A nanobody against an SCP2 domain-containing protein from Pullulanibacillus

The starting design is a 113-residue nanobody whose three CDR loops lie across a helical patch of the target, a neighbouring strand and the loop that follows it. All structures and outcomes here are computed, and none has been measured in an experiment.

Target: MLIEASKEFVDVLAKKTVFEPLYKKRNIVVALKCENEETWIAFHEGQCSILTEKPDTVDVQVAGKATSLRALMDGSERLMLLEAEGRLELNGHLQDLLALESLFLLTGKHSTLFKH

Starting nanobody: QVQLVESGGGLVQPGRSLRLSCAASGYDITYSVLAWYRQAPGKQRELVASIGVGDRTKYADSVKGRFTISRDNGKNTVYLQMNSLKPEDTAVYYCNVNLDKYWGQGTQVTVSS

Predicted starting complex, target first:
């Protein structure tokens, strides 16, 4: 579930350069975690990739139930609202979290902001 | 079990071309940033070129216009086409994936008359 959603996310970012300003200058590693699945998305010097092993450091952590992560990643619900409702746990700097929220809203296939 | 195997190095005259290959096993390169680095004797290892998801590339200034990085995800392989080679390109060339985590053994490129 998380690995497929992460691949879709990275594919959309790679295809649509209009979203680059939201991550181009960020060098961060994002961990997404549910029940027994964890994925890592890296932003580095304008590139977005998926790491295949747990990195030594993580700048942003998003954890919750698989259903909550699915709603986030498909663009159905906002990151900060899911956290406020107790459906996700977040760690990281606020500016990184807000950029990540925007990226999921813009890339998700069920996003109310953009249609794919 | 991740292995990266470089090939294609050798001794060539200035102005000639070489094509380096890096075949990965135990690791799917599709969603990775792939890079070629080089290290000359007595020097620090330096980035030569990188290629990311969607084939987004970056090049060191010293190789722009002469070198081209590419990849074939179906063959799990990354390439470096090196044209107009100069003596200062002499180095051991390494491929790298996963943000400096996995490295190949290196392949020697020597440009000499």

Residues are numbered sequentially along each chain, not by an antibody scheme. In CDR1, Tyr31 reaches both the target's helix and its strand, while Val33 rests against target Gln47. In CDR2, Val53 meets the helix and Arg56 pairs with target Glu20. CDR3 lies by target His44, Leu51 and Glu53. Every mutation is in the nanobody, and each mutant is compared with the parent, the best design up to that point.

The first mutant combines Y31M and K58R. Tyr31 lies against target Lys7, Val10, Asp11 and Ile50, hydrogen-bonds to Asp11 and pairs backbones with Ile50; Lys58, in CDR2, grazes target Glu45. This mutant underperforms in silico. Arg58 forms a salt bridge with Glu45, and Met31 keeps tyrosine's contacts except those with Asp11. That loss may be the cost, though the two mutations are not separated.

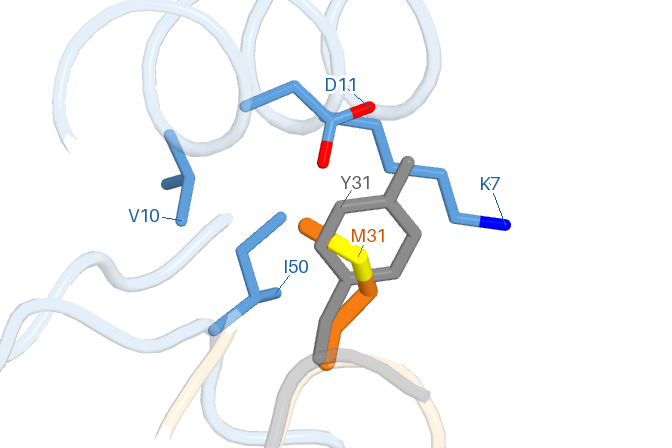
Y31M beside target Lys7, Val10, Asp11 and Ile50, with the old side chain gray, the new one orange and target residues blue. Each close-up shows one of several predicted models, with close polar atoms joined by dashes; a bond that most other predictions lack is treated as absent in the text.

Next come Y27N in CDR1 and N98L in CDR3. Tyr27 leans on target Thr52, and Asn98 brushes target Leu51 and Thr52. The mutant ranks about level with the parent, which stays. Asn27 still meets Thr52 and Leu98 reaches His44. CDR3 loses its bonds to Glu53 while its Lys101 finds target Asp56, so gains and losses may cancel.

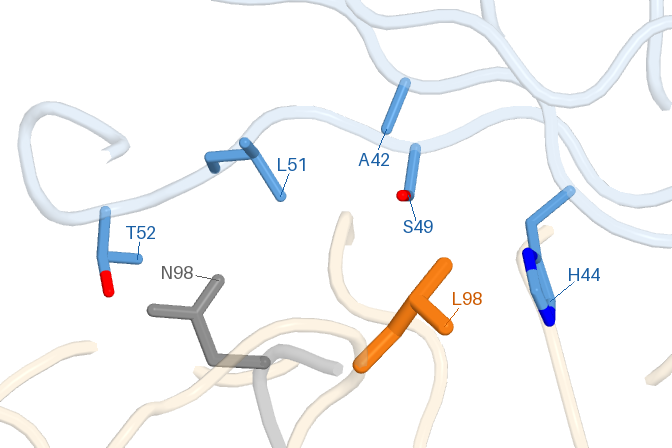
N98L near target His44, Leu51 and Thr52.

K101Q replaces a CDR3 lysine that forms a salt bridge with target Glu53. The modelled interface improves, and this becomes the parent. Gln101 lies against Leu51 and hydrogen-bonds to the backbone of Thr52 and Glu53, while the nanobody's Asn98 and Tyr102 gain hydrogen bonds nearby. An amide can both donate and accept, which probably suits this loop better than an exposed charge pair.

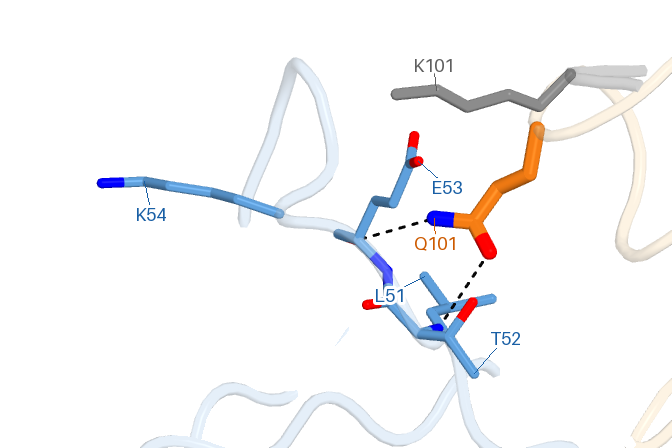
K101Q beside target Leu51, Thr52, Glu53 and Lys54.

V53S changes the CDR2 valine that sits against target Val10 and Ala14. By the model, the mutant is far less likely to bind. Ser53 only skims those residues and Cys48. A small polar side chain presumably covers this nonpolar patch poorly.

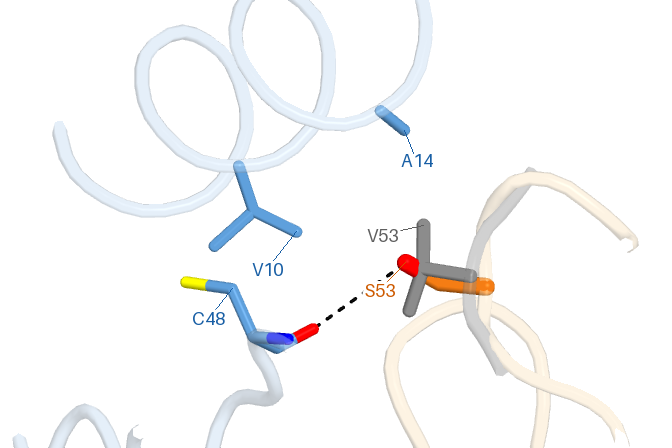
V53S with target Val10, Ala14 and Cys48.

Y31L, on its own, replaces the tyrosine spanning target Lys7, Val10, Asp11 and Ile50. It ranks far lower. Leu31 retains only Lys7, even the backbone pairing with Ile50 disappears, and contacts shift elsewhere. Hydrophobicity alone seems insufficient here.

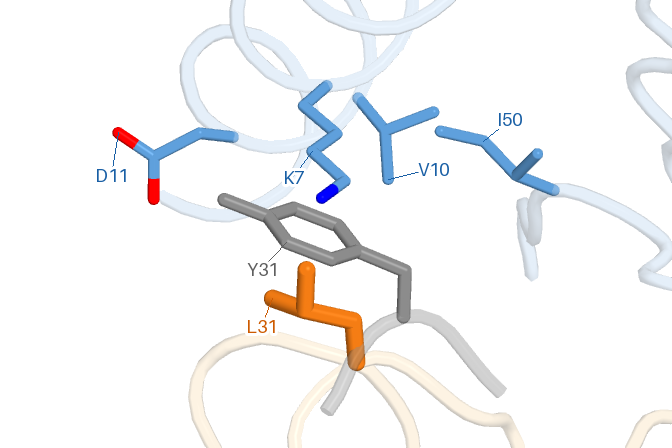
Y31L with target Lys7, Val10, Asp11 and Ile50.

Y27L changes the other CDR1 tyrosine, which rests on target Thr52. This mutant outperforms the parent in silico and is carried forward. Leu27 touches the same threonine, and the nanobody's Asn98 loses a hydrogen bond to target Ser49. The contacts do not explain the gain.

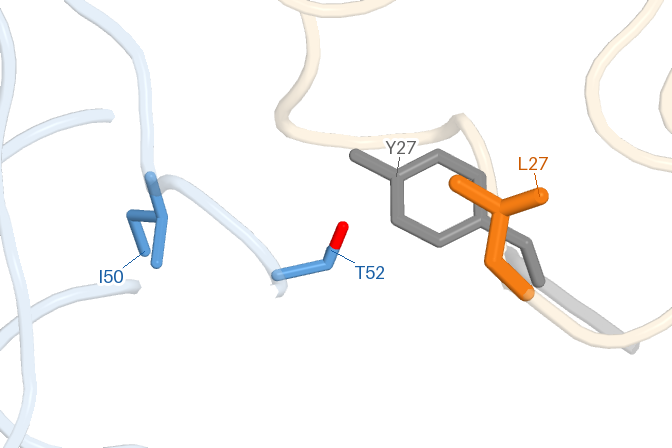
Y27L near target Ile50 and Thr52.

G52N adds a side chain to a CDR2 glycine in faint contact with target Gln47. The modelled interface deteriorates sharply. No reliable placement emerges, so new contacts cannot be read. There may be too little room, or the loop may need a backbone shape that glycine allows.

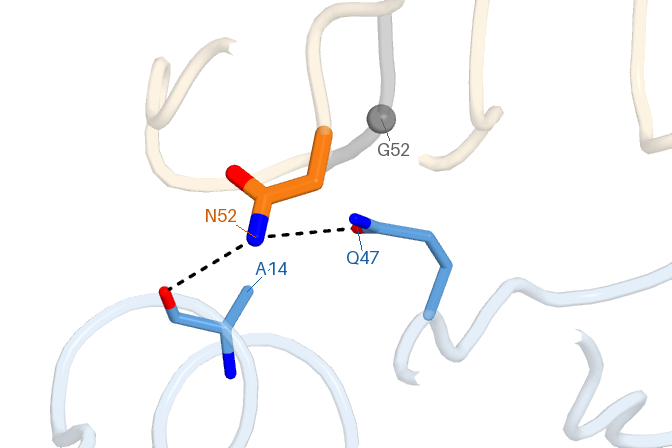
G52N near target Ala14 and Gln47.

K58Y and N98S arrive together. In the current parent, Lys58 forms a salt bridge and a hydrogen bond with target Glu45, while Asn98 bonds to the backbone of Ile50 and touches Leu51. The pair is more likely to bind, by the model, and both join the parent. Tyr58 makes no lasting contact, and Ser98 bonds to the backbone of Thr52. Nanobody Val53 trades Ala14 for Ser49, and Leu99 regains Leu51. Neither mutation can be credited alone, but the Glu45 salt bridge appears dispensable.

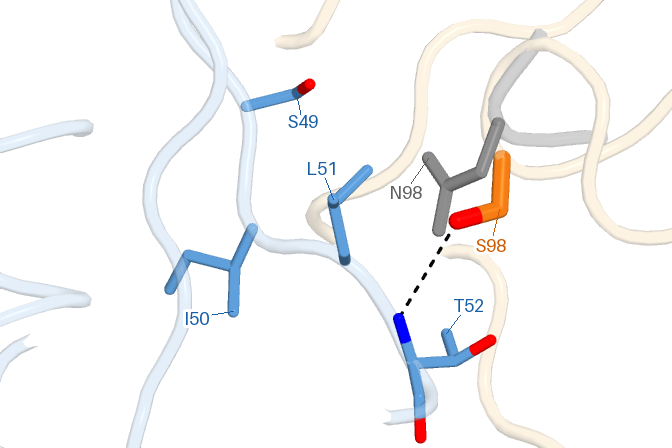
N98S beside target Ser49, Ile50, Leu51 and Thr52.

D28G and Y31F both fall in CDR1. Asp28 has no consistent target partner, whereas Tyr31 hydrogen-bonds to target Asp11 and lies along Lys7, Val10 and Ile50. The mutant underperforms badly in silico. Phe31 keeps all but the Asp11 contacts, and Gly28 gains none. The missing hydroxyl is a plausible cause, although glycine could also loosen the loop.

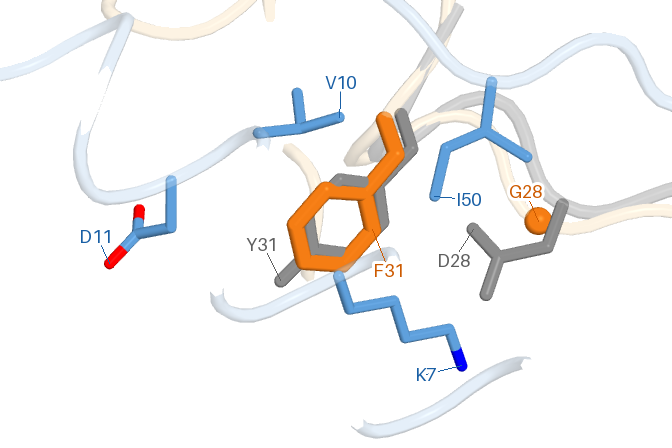
Y31F and D28G with target Lys7, Val10, Asp11 and Ile50.

V53I and G54S enlarge adjacent CDR2 residues. Val53 now contacts target Val10 and Ser49, and Gly54 just reaches Ala14. The result ranks far below the parent. Ile53 keeps Val10 but loses Ser49, and both new side chains meet Ala14. Added bulk at either position may disturb the fit against the helix.

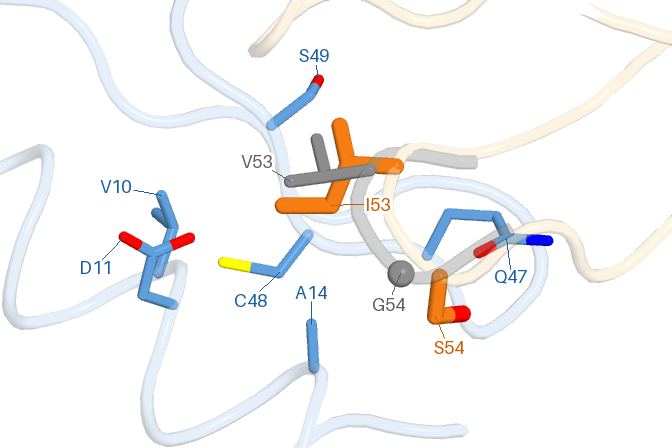
V53I and G54S near target Val10, Ala14 and Ser49.

R56L removes the CDR2 arginine that forms a salt bridge with target Glu20 and bonds through its own backbone to Gln47. Binding becomes much less likely, by the model. Leu56 merely rests against Gln47, and CDR3 loses its hydrogen bonds to the backbone of Thr52 and Glu53. The charge pair probably helps seat the whole nanobody.

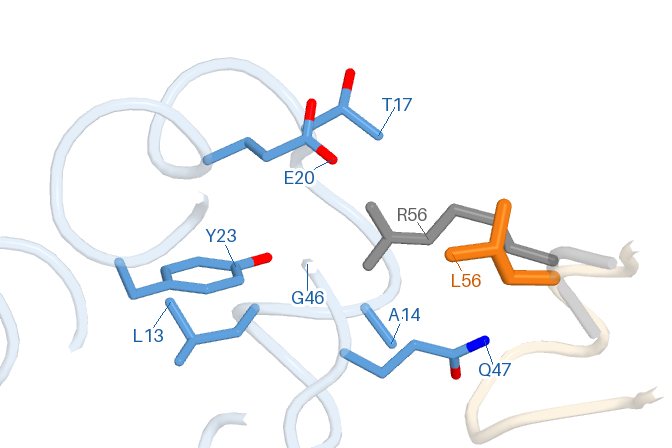
R56L with target Glu20, Tyr23 and Gln47.

Y31G is paired with L99I. Tyr31 links target Lys7, Val10 and Asp11 to Ile50, and Leu99, in CDR3, lies against His44 and Leu51. The modelled interface deteriorates greatly. Gly31 only grazes Ser49, while Ile99 keeps His44 and exchanges Leu51 for Ala42. Given Y31L, losing the tyrosine could be explanation enough, and isoleucine's effect remains unknown.

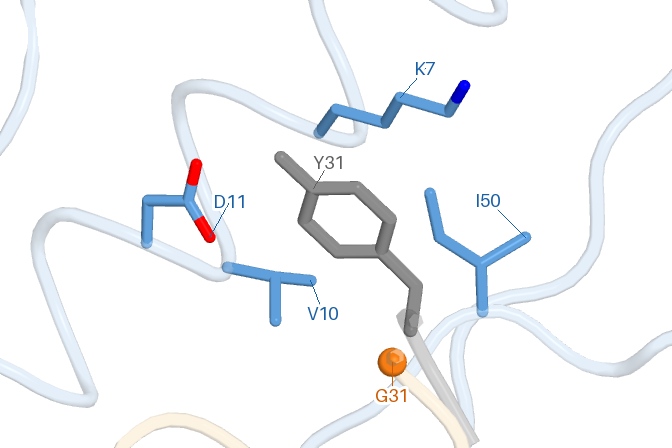
Y31G with target Lys7, Val10, Asp11 and Ile50.

G54E puts an acid in place of the CDR2 glycine that skims target Ala14. The mutant ranks much lower. Glu54 contacts Ala14 and Lys15 but comes close to the negative Asp11. Repulsion may compound the crowding suspected with serine here.

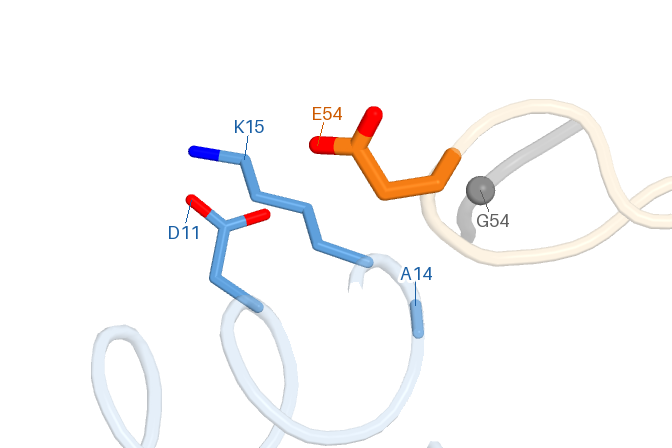
G54E near target Asp11, Ala14 and Lys15.

S98F and Q101K alter CDR3. Ser98 bonds to the backbone of target Thr52, and Gln101 bonds to Thr52 and Glu53 while touching Leu51. In silico, this mutant underperforms by a wide margin. Phe98 meets His44 and Lys101 restores the Glu53 salt bridge, but both positions lose their bonds to the target backbone. This agrees with the earlier preference for glutamine, though phenylalanine may contribute.

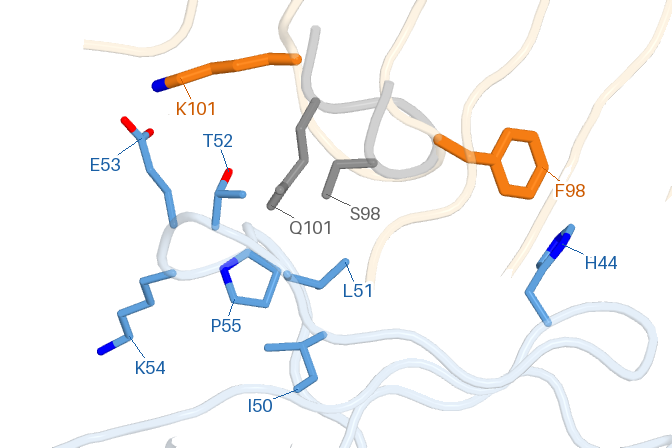
S98F and Q101K near target His44, Leu51, Thr52 and Glu53.

S32L enlarges a CDR1 serine that lightly touches target Ser49, Ile50 and Thr52. By the model, it is far less likely to bind. Leu32 presses against Thr52 and no other major contact is lost, so the contacts leave the drop unexplained. Crowding beside the strand is one possibility.

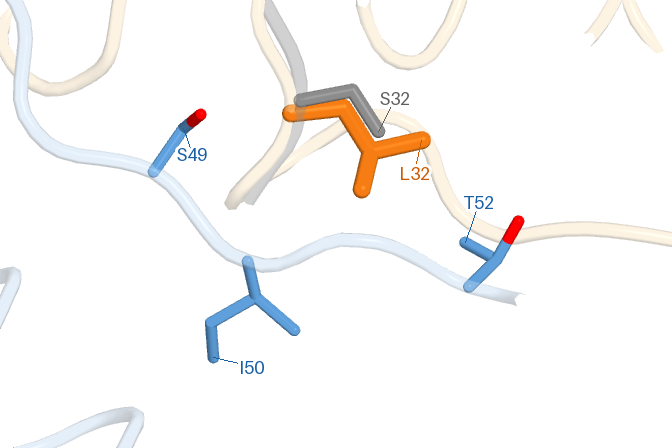
S32L beside target Ser49, Ile50 and Thr52.

Y102V replaces a CDR3 tyrosine that hydrogen-bonds to target Glu53. It ranks lower than the parent. Val102 hardly reaches Thr52 and Glu53, and the lost hydrogen bond is the likely reason.

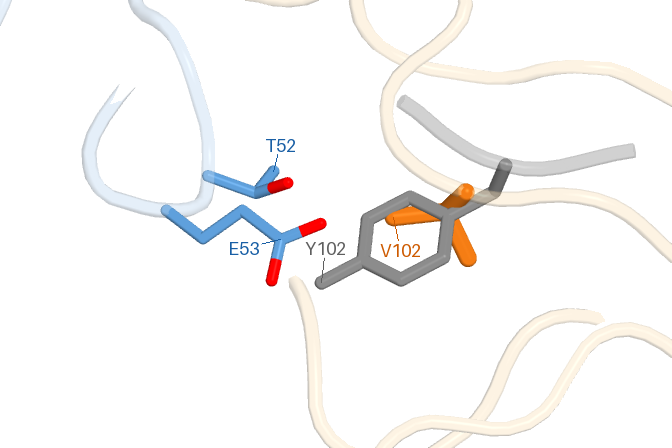
Y102V near target Thr52 and Glu53.

The best design overall carries Y27L, K58Y, N98S and K101Q. It ranks far higher than the start, and its interface is predicted with confidence.

Final nanobody: QVQLVESGGGLVQPGRSLRLSCAASGLDITYSVLAWYRQAPGKQRELVASIGVGDRTYYADSVKGRFTISRDNGKNTVYLQMNSLKPEDTAVYYCNVSLDQYWGQGTQVTVSS

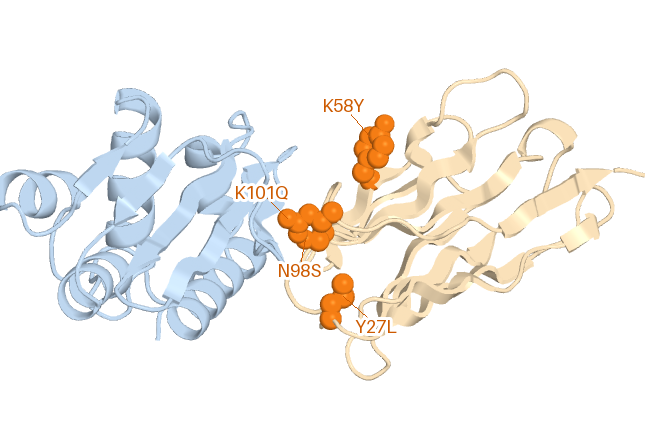
The whole final complex, with the target pale blue, the nanobody pale orange and the side chains that differ from the start as orange spheres.

For this target, the predictions favor tyrosine at nanobody position 31, spanning helix and strand and bonding to target Asp11. In CDR2 they favor valine at 53 against target Val10 and arginine at 56 opposite target Glu20. Along the target's Leu51 to Glu53 loop they favor neutral hydrogen-bonding side chains: glutamine at 101, tyrosine at 102 and, less certainly, serine at 98. Nanobody Val33 and Leu99 supply nonpolar contact, though neither is tested alone, and leucine is preferred to tyrosine at 27.

The predictions argue against enlarging nanobody Ser32, Gly52 or Gly54, against placing an acid near target Asp11, and against giving up hydrogen bonds to the target loop's backbone for a salt bridge with Glu53.